A tryptophan on a helix of the target, a DUF1059 domain-containing protein, offered its broad indole ring to a nanobody. In the starting model, side chains from the nanobody's CDR1 and CDR2 loops gathered around it, while salt bridges formed elsewhere in the site.

Target sequence: MKTMTCRQLGGPCDLAHRGKTHDDVINAQDQHLKQAEKDGDAAHQPARDEMKGRWRHPKKSLGWYRDMKQAFAALPED

Starting nanobody: QVQLVESGGGLVQPGRSLRLSCAASGYSDLLFFMAWYRQAPGKQRELVASIPRFGDAYYADSVKGRFTISRDNGKNTVYLQMNSLKPEDTAVYYCNVFSDEYWGQGTQVTVSS

Modelled complex:
Amino acid sequence: MKTMTCRQLGGPCDLAHRGKTHDDVINAQDQHLKQAEKDGDAAHQPARDEMKGRWRHPKKSLGWYRDMKQAFAALPED
Amino acid sequence: QVQLVESGGGLVQPGRSLRLSCAASGYSDLLFFMAWYRQAPGKQRELVASIPRFGDAYYADSVKGRFTISRDNGKNTVYLQMNSLKPEDTAVYYCNVFSDEYWGQGTQVTVSS
């Protein structure tokens, strides 16, 4: 298990996500940004819009995905 | 090291439906996104729909409300349900992953009276 924060995943806050893989923390971040949007949290809206853009343009997002994978791999075990 | 095999294309009349399938073989983090593209003669290949392993599906405006993308993560298979087909949907349809490197031969969809 490793811990990666919203900020480390491109967001504005320090909410911690725990996961066994980089996909786990990316999924947790996506859910966090969706919830922030439902709550009307303006501070997270730019990060939510950026994540939605990745789903629209998957080819352009490969670099970001690989960067998150590498960042997760470099994190210490909990 | 991903191989993609598209199927399900055909000739149909306007207003009918088709369902495309794409089986991906191999394991790779490139399978995080699976997508359908299409290319009509003389046109550039365009993204039709994409779906991450988890998260929201995306649709091009021209197909939104008519097409539905889905995936079976256990089989690494992506589907495209195409309803209310129009002549403008005529194209070769390709499935793809999170990379420009892996393309299949595509499956032809022709919508004509």

All structures and binding effects described here were computed, and however plausible, none was measured. Numbering runs sequentially along each chain, following no antibody convention. Each design was made by editing the best nanobody so far, called the reference, and was compared with it.

## Design 1: S99T

The nanobody's Ser99, in CDR3, had no steady contact with the target. Changing it to threonine left predicted affinity about the same, and the reference stood. Thr99 only grazed the target's Lys59, probably too lightly to matter.

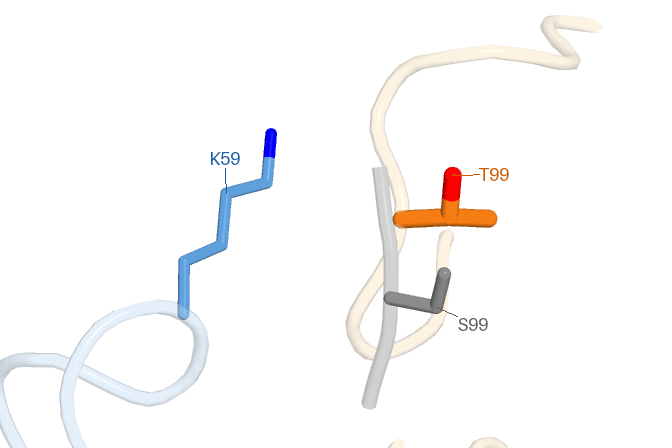
S99T near Lys59, with the old side chain gray, the new one orange and the target's residue blue. In every panel, a dashed line is a polar contact in that particular model; the discussion ignores those that don't recur across predictions.

## Design 2: R53K/F98L

Arg53 in CDR2 formed a salt bridge with the target's Asp23, and Phe98 in CDR3 lay against its Pro58, Ser61, Leu62 and Tyr65. The calculation was indifferent to the pair, which was not kept. Lysine preserved the bridge and leucine still reached Pro58 and Leu62, perhaps retaining the essentials.

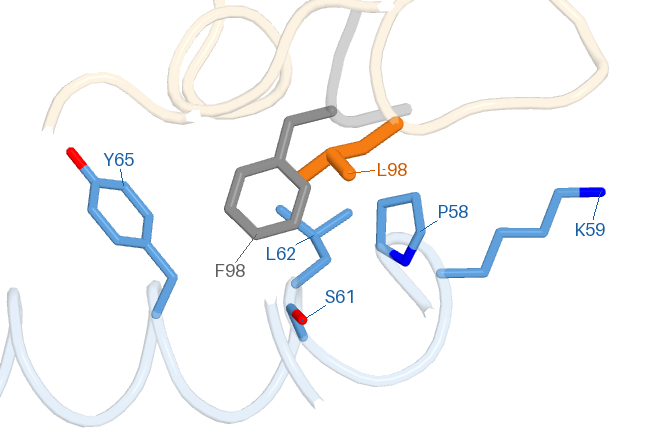
F98L beside the target's Pro58, Ser61, Leu62 and Tyr65.

## Design 3: P52R

Pro52 in CDR2 rested on the target's tryptophan, Trp55. Arginine here was disfavored by the calculation. No reliable pose emerged, but a long, charged side chain may have fitted poorly in this spot.

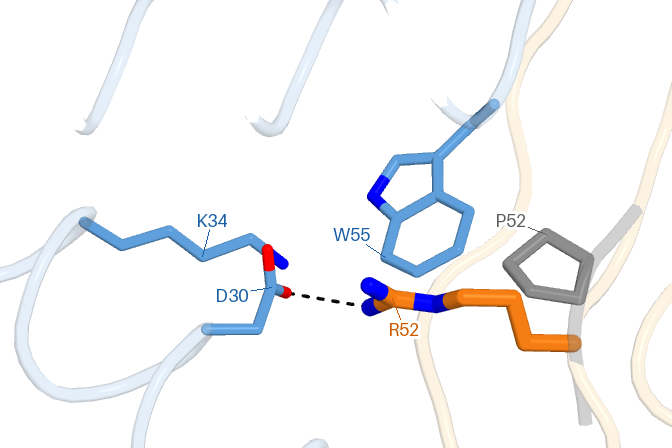
P52R with the target's Asp30, Lys34 and Trp55.

## Design 4: N96Q/S99R

In CDR3, Asn96 hydrogen-bonded to the target's Lys59, while Ser99 lacked a steady partner. Predicted affinity fell. The complex could not be modelled with confidence; a longer amide may have misplaced the bond, or arginine may have repelled the lysine.

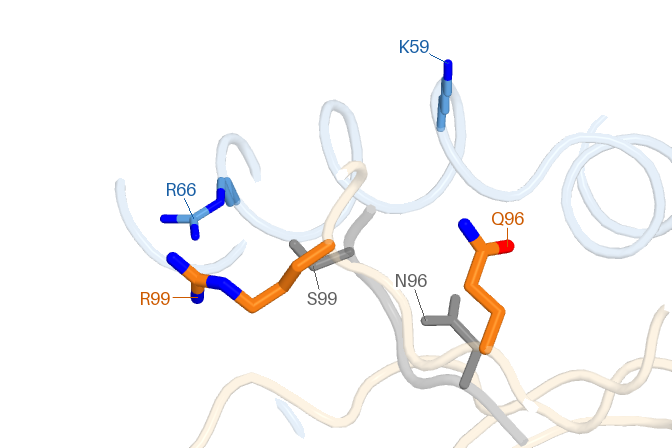
N96Q/S99R with the target's Lys59 and Arg66.

## Design 5: L30I/G55P/F98L

The nanobody's Leu30 brushed the target's Leu62 and Arg66, Gly55 brushed the target's Asp30 and Lys34, and Phe98 covered the patch around the target's Pro58. The combination underperformed in silico, leaving its contacts uncertain. Proline may have strained CDR2 where glycine had allowed flexibility, though that edit was not isolated.

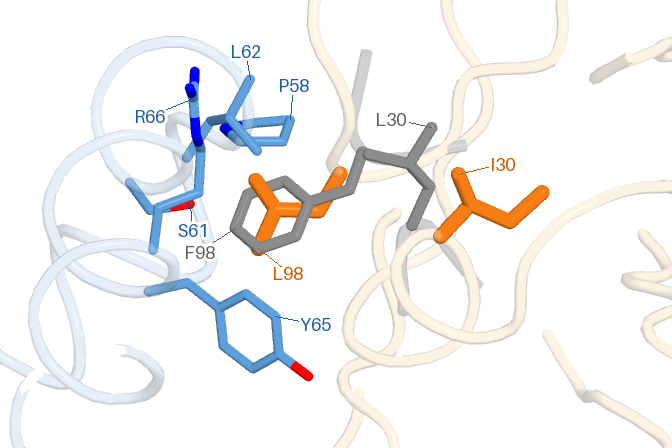
L30I and F98L near the target's Pro58, Leu62, Tyr65 and Arg66.

## Design 6: D56N/F98L/D100V

Alongside Phe98, this design changed two nanobody aspartates: Asp56, paired with the target's Lys34 and Arg48, and Asp100, paired with its Lys59. The modelled interaction got weaker. There was no dependable pose, but removing two negative charges that faced basic residues is a plausible cause.

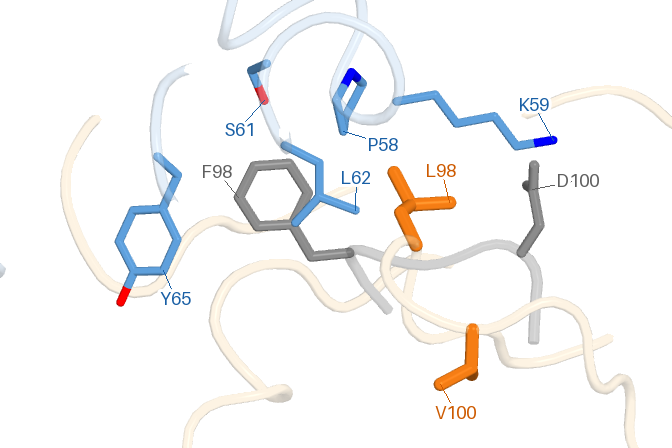
F98L and D100V near the target's Pro58, Lys59 and Leu62.

## Design 7: D29T/F32M

In CDR1, Asp29 touched the target's Tyr65 and formed a salt bridge with its Lys69, while Phe32 met the target's Asp23, Trp55 and Tyr65. Together the edits were expected to hurt, so the starting nanobody remained the reference. The new contacts were unresolved, and losing either the charge or the ring could have been responsible.

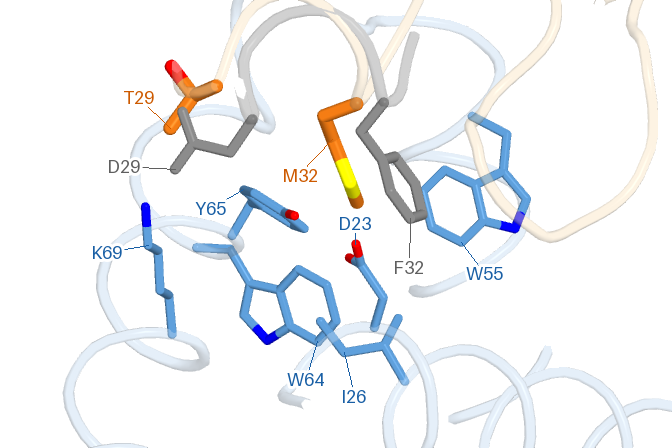
D29T/F32M among the target's Asp23, Trp55, Tyr65 and Lys69.

## Design 8: F33L

Phe33 in CDR1 lay against the target's Trp55 and Pro58. With leucine, predicted affinity rose sharply, and this design became the reference.

Leu33 kept both partners, and the nanobody's framework residue Leu47 now reached Pro58 too. The smaller side chain may have let the surfaces settle together more snugly. That apparently outweighed a cost at the nanobody's Asp56, which lost its bridge to the target's Lys34 and approached the like charge of the target's Asp30.

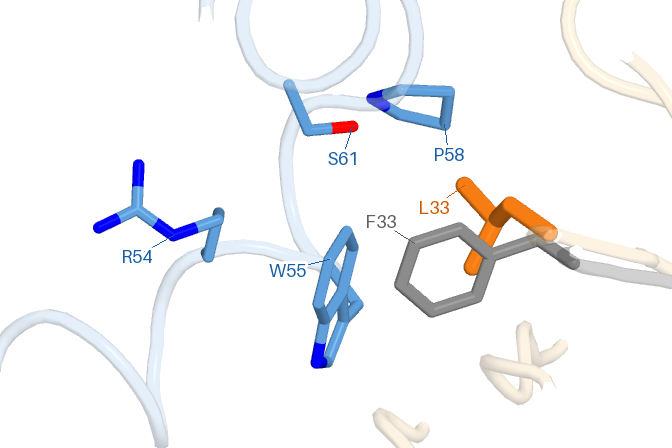
F33L beside the target's Arg54, Trp55 and Pro58.

## Design 9: P52L/R53K

The nanobody's Pro52 still touched the target's Trp55, and Arg53 still paired with its Asp23. The design outperformed the reference in silico and replaced it.

Leu52 met the target's Met51, a suitable nonpolar partner, while Lys53 kept the salt bridge and added a hydrogen bond to the target's Tyr65. The pose shifted: the nanobody's Asp29 gained a bridge to the target's Arg66, and Phe32 left the target's Asp23 and Trp55 for its Arg54. The similar behavior of lysine and arginine in Design 2 hints that Leu52 mattered more, without proving it.

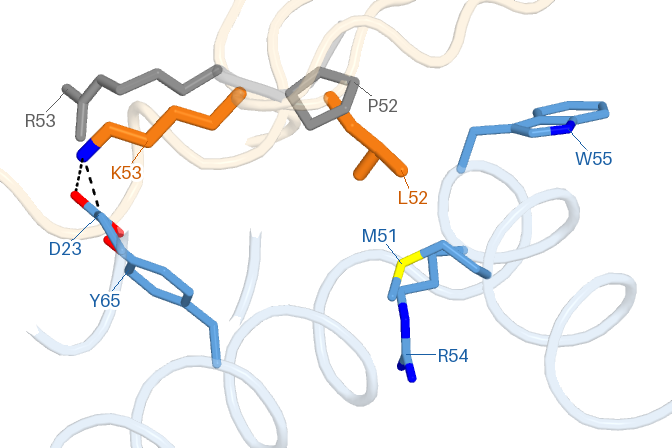
P52L/R53K with the target's Asp23, Met51, Trp55 and Tyr65.

## Design 10: F54Y

Phe54 in CDR2 lay along the target helix bearing Asp23, Ile26, Asn27 and Asp30. Adding a hydroxyl weakened the modelled interaction. Tyr54 hydrogen-bonded to the target's Asp24 and the backbone of Asp23, but the nanobody moved. Although its Phe32 gained contacts, its Asp29 lost the target's Tyr65 and Arg66, so the new bonds seem to have come at too high a price.

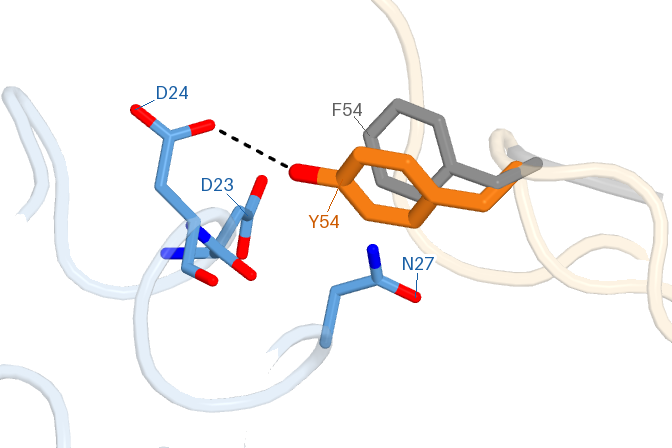
F54Y near the target's Asp23, Asp24 and Asn27, with the old nanobody laid onto the new pose.

## Design 11: D29L/D56N/Y58R

In the reference, Asp29 paired with the target's Arg66 and Lys69, Asp56 paired with its Arg48 and once more its Lys34, and Tyr58 leaned on its Trp55. The calculation strongly disfavored the triple edit and gave no trustworthy pose. Removing two acids and adding arginine probably suited this basic surface badly, and an aromatic contact was sacrificed as well.

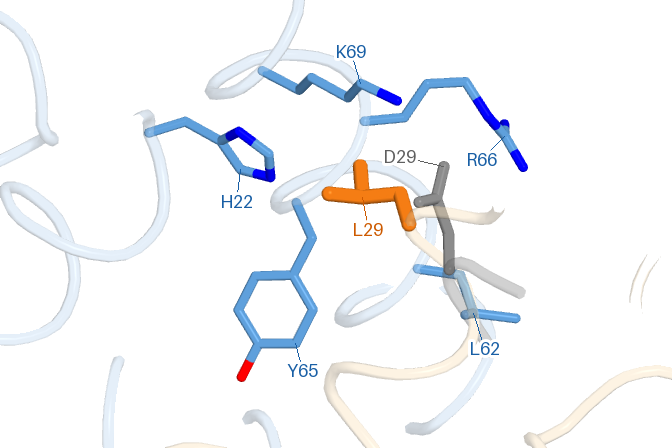
D29L with the target's Tyr65, Arg66 and Lys69.

## Design 12: D29H

Here the nanobody's Asp29, partner to the target's Tyr65, Arg66 and Lys69, was changed alone. Predicted affinity fell steeply. His29 found no steady contact and the nanobody adopted a different pose, suggesting that the carboxylate had anchored CDR1.

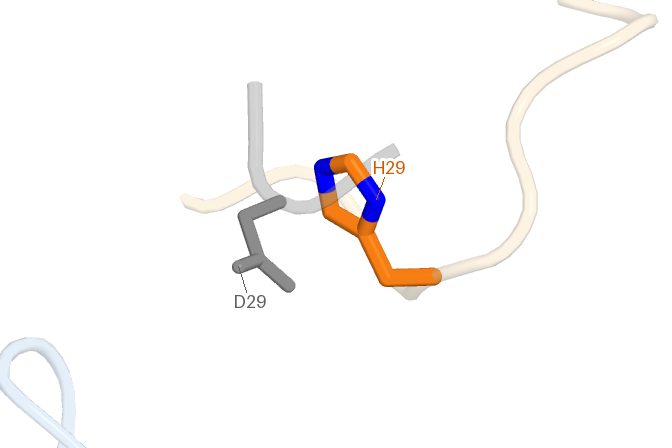
D29H, with the old nanobody laid onto the new pose and no target residue close enough to draw.

## Design 13: F32Y/K53L/F98L

The nanobody's Phe32 sat among the target's Arg54, Ser61, Trp64 and Tyr65. Lys53 bonded to the target's Asp23 and Tyr65, and Phe98 touched only its Pro58. The calculation favored this combination, which became the reference.

Tyr32 kept the aromatic contacts and hydrogen-bonded to Arg54, Leu98 reached the target's Pro58, Ser61 and Leu62, and Leu53 merely skimmed lysine's former partners. The nanobody's Asp56 left the target's Asp30 and Lys34 and met its Met51. The new hydrogen bond, better packing and relieved repulsion could all have contributed.

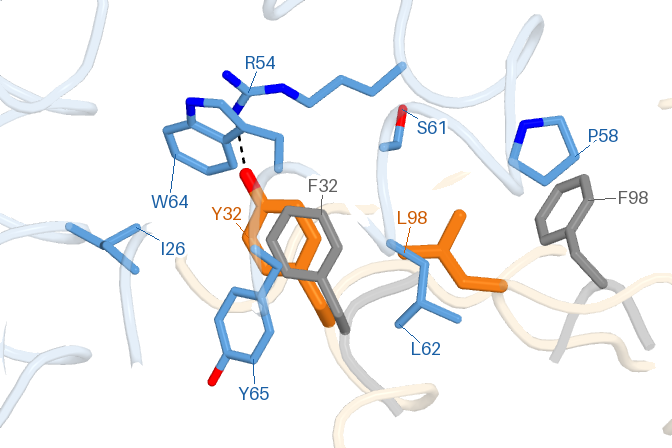
F32Y and F98L among the target's Arg54, Pro58, Leu62, Trp64 and Tyr65.

## Design 14: Y32H

Histidine replaced the nanobody's Tyr32, which had engaged the target's Arg54, Trp64 and Tyr65. The design underperformed by a wide margin in silico. Its placement was uncertain, but the smaller, more polar ring probably could not both fill the space and reach the arginine.

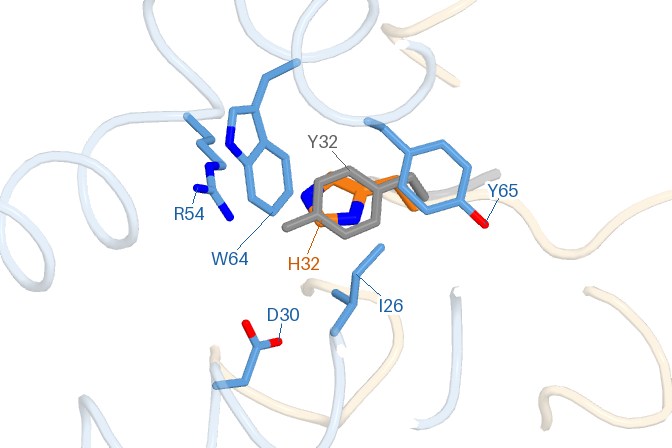
Y32H laid onto the reference pose, with the target's Arg54, Trp64 and Tyr65.

## Design 15: F54K/D56K

In CDR2, Phe54 covered the target's Asp23, Ile26 and Asn27, while Asp56 met its Arg48 and Met51. With two lysines, the modelled interaction became much weaker. No convincing pose was found; lost ring packing, a positive charge facing Arg48, or both may explain the drop.

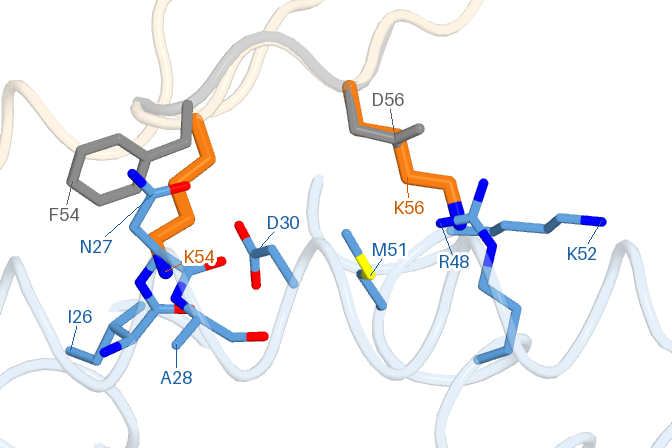
F54K/D56K laid onto the reference pose, with the target's Ile26, Asn27, Arg48 and Met51.

## Design 16: Y32H/S50L

Tyr32, the nanobody's link to the target's Arg54, again became histidine, now together with leucine at Ser50, which lightly touched the target's Trp55. The pair was expected to hurt greatly, and its contacts could not be assigned. Y32H alone had caused a large loss, so the result showed only that Leu50 offered no rescue.

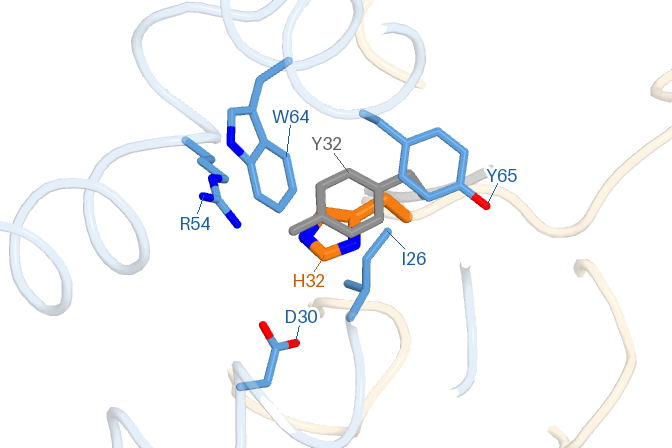
Y32H in the double variant, laid onto the reference pose near the target's Arg54, Trp64 and Tyr65.

## Design 17: L53K

The nanobody's Leu53, just within reach of the target's Asp23 and Tyr65, was returned to lysine. Predicted affinity hardly moved, and the reference stood. The salt bridge and hydrogen bond reappeared, and the nanobody's Phe54 gained a backbone hydrogen bond to the target's Gln31. These bonds may only have repaid the cost of shedding water. The gain in Design 13 therefore probably came from F32Y, F98L or both.

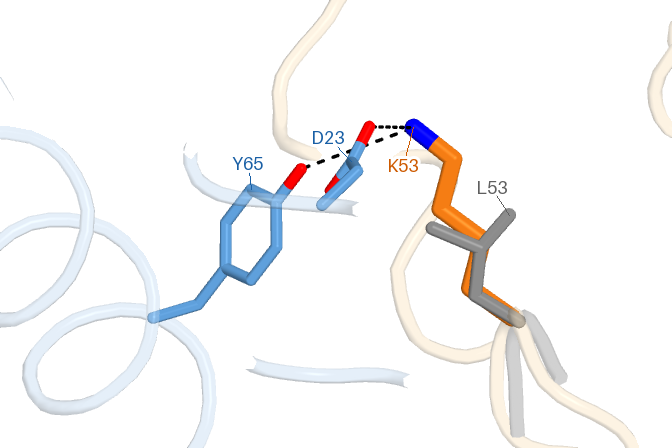
L53K with the target's Asp23 and Tyr65.

## What the target wants

The best nanobody was Design 13, carrying F32Y/F33L/P52L/R53L/F98L. It far outperformed the start in silico, with a confidently predicted interface.

Final nanobody: QVQLVESGGGLVQPGRSLRLSCAASGYSDLLYLMAWYRQAPGKQRELVASILLFGDAYYADSVKGRFTISRDNGKNTVYLQMNSLKPEDTAVYYCNVLSDEYWGQGTQVTVSS

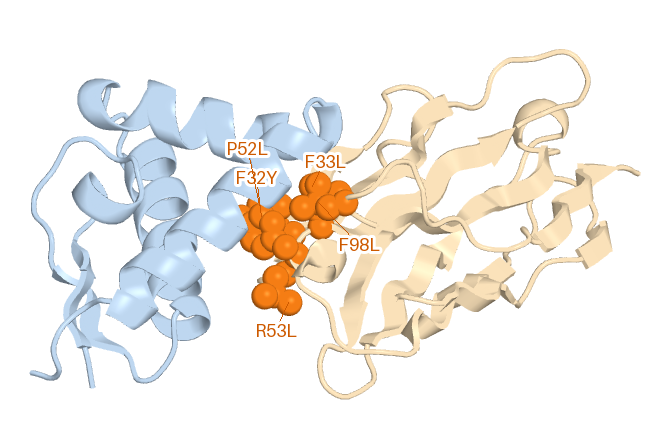
The final complex, with the target pale blue, the nanobody pale orange and side chains that differ from the start as orange spheres.

The predictions favored a nonpolar center built from leucines. Nanobody position 33 met the target's Arg54 and Trp55, position 52 its Met51 and Arg54, and position 98 its Pro58, Ser61 and Leu62; only at 33 was leucine's benefit shown alone. The nanobody's Leu47 and Tyr58 also covered Trp55, and its Leu30 touched Leu62.

Around this center, the calculations preferred tyrosine at 32, against the target's Arg54, Trp64 and Tyr65, and phenylalanine at 54, along the helix bearing its Ile26. They favored aspartate at 29, facing the target's Arg66 and Lys69, and probably at 56, facing its Arg48, although 56 was never edited alone. Position 53 accepted either a basic side chain or leucine.

The models argued against removing those acids, placing histidine at 32 or arginine at 52, and adding positive charge near the target's basic residues. Nor did extra polar bonds guarantee higher predicted affinity: they made no net difference at 53, and at 54 they came with a shifted pose and a weaker modelled interaction.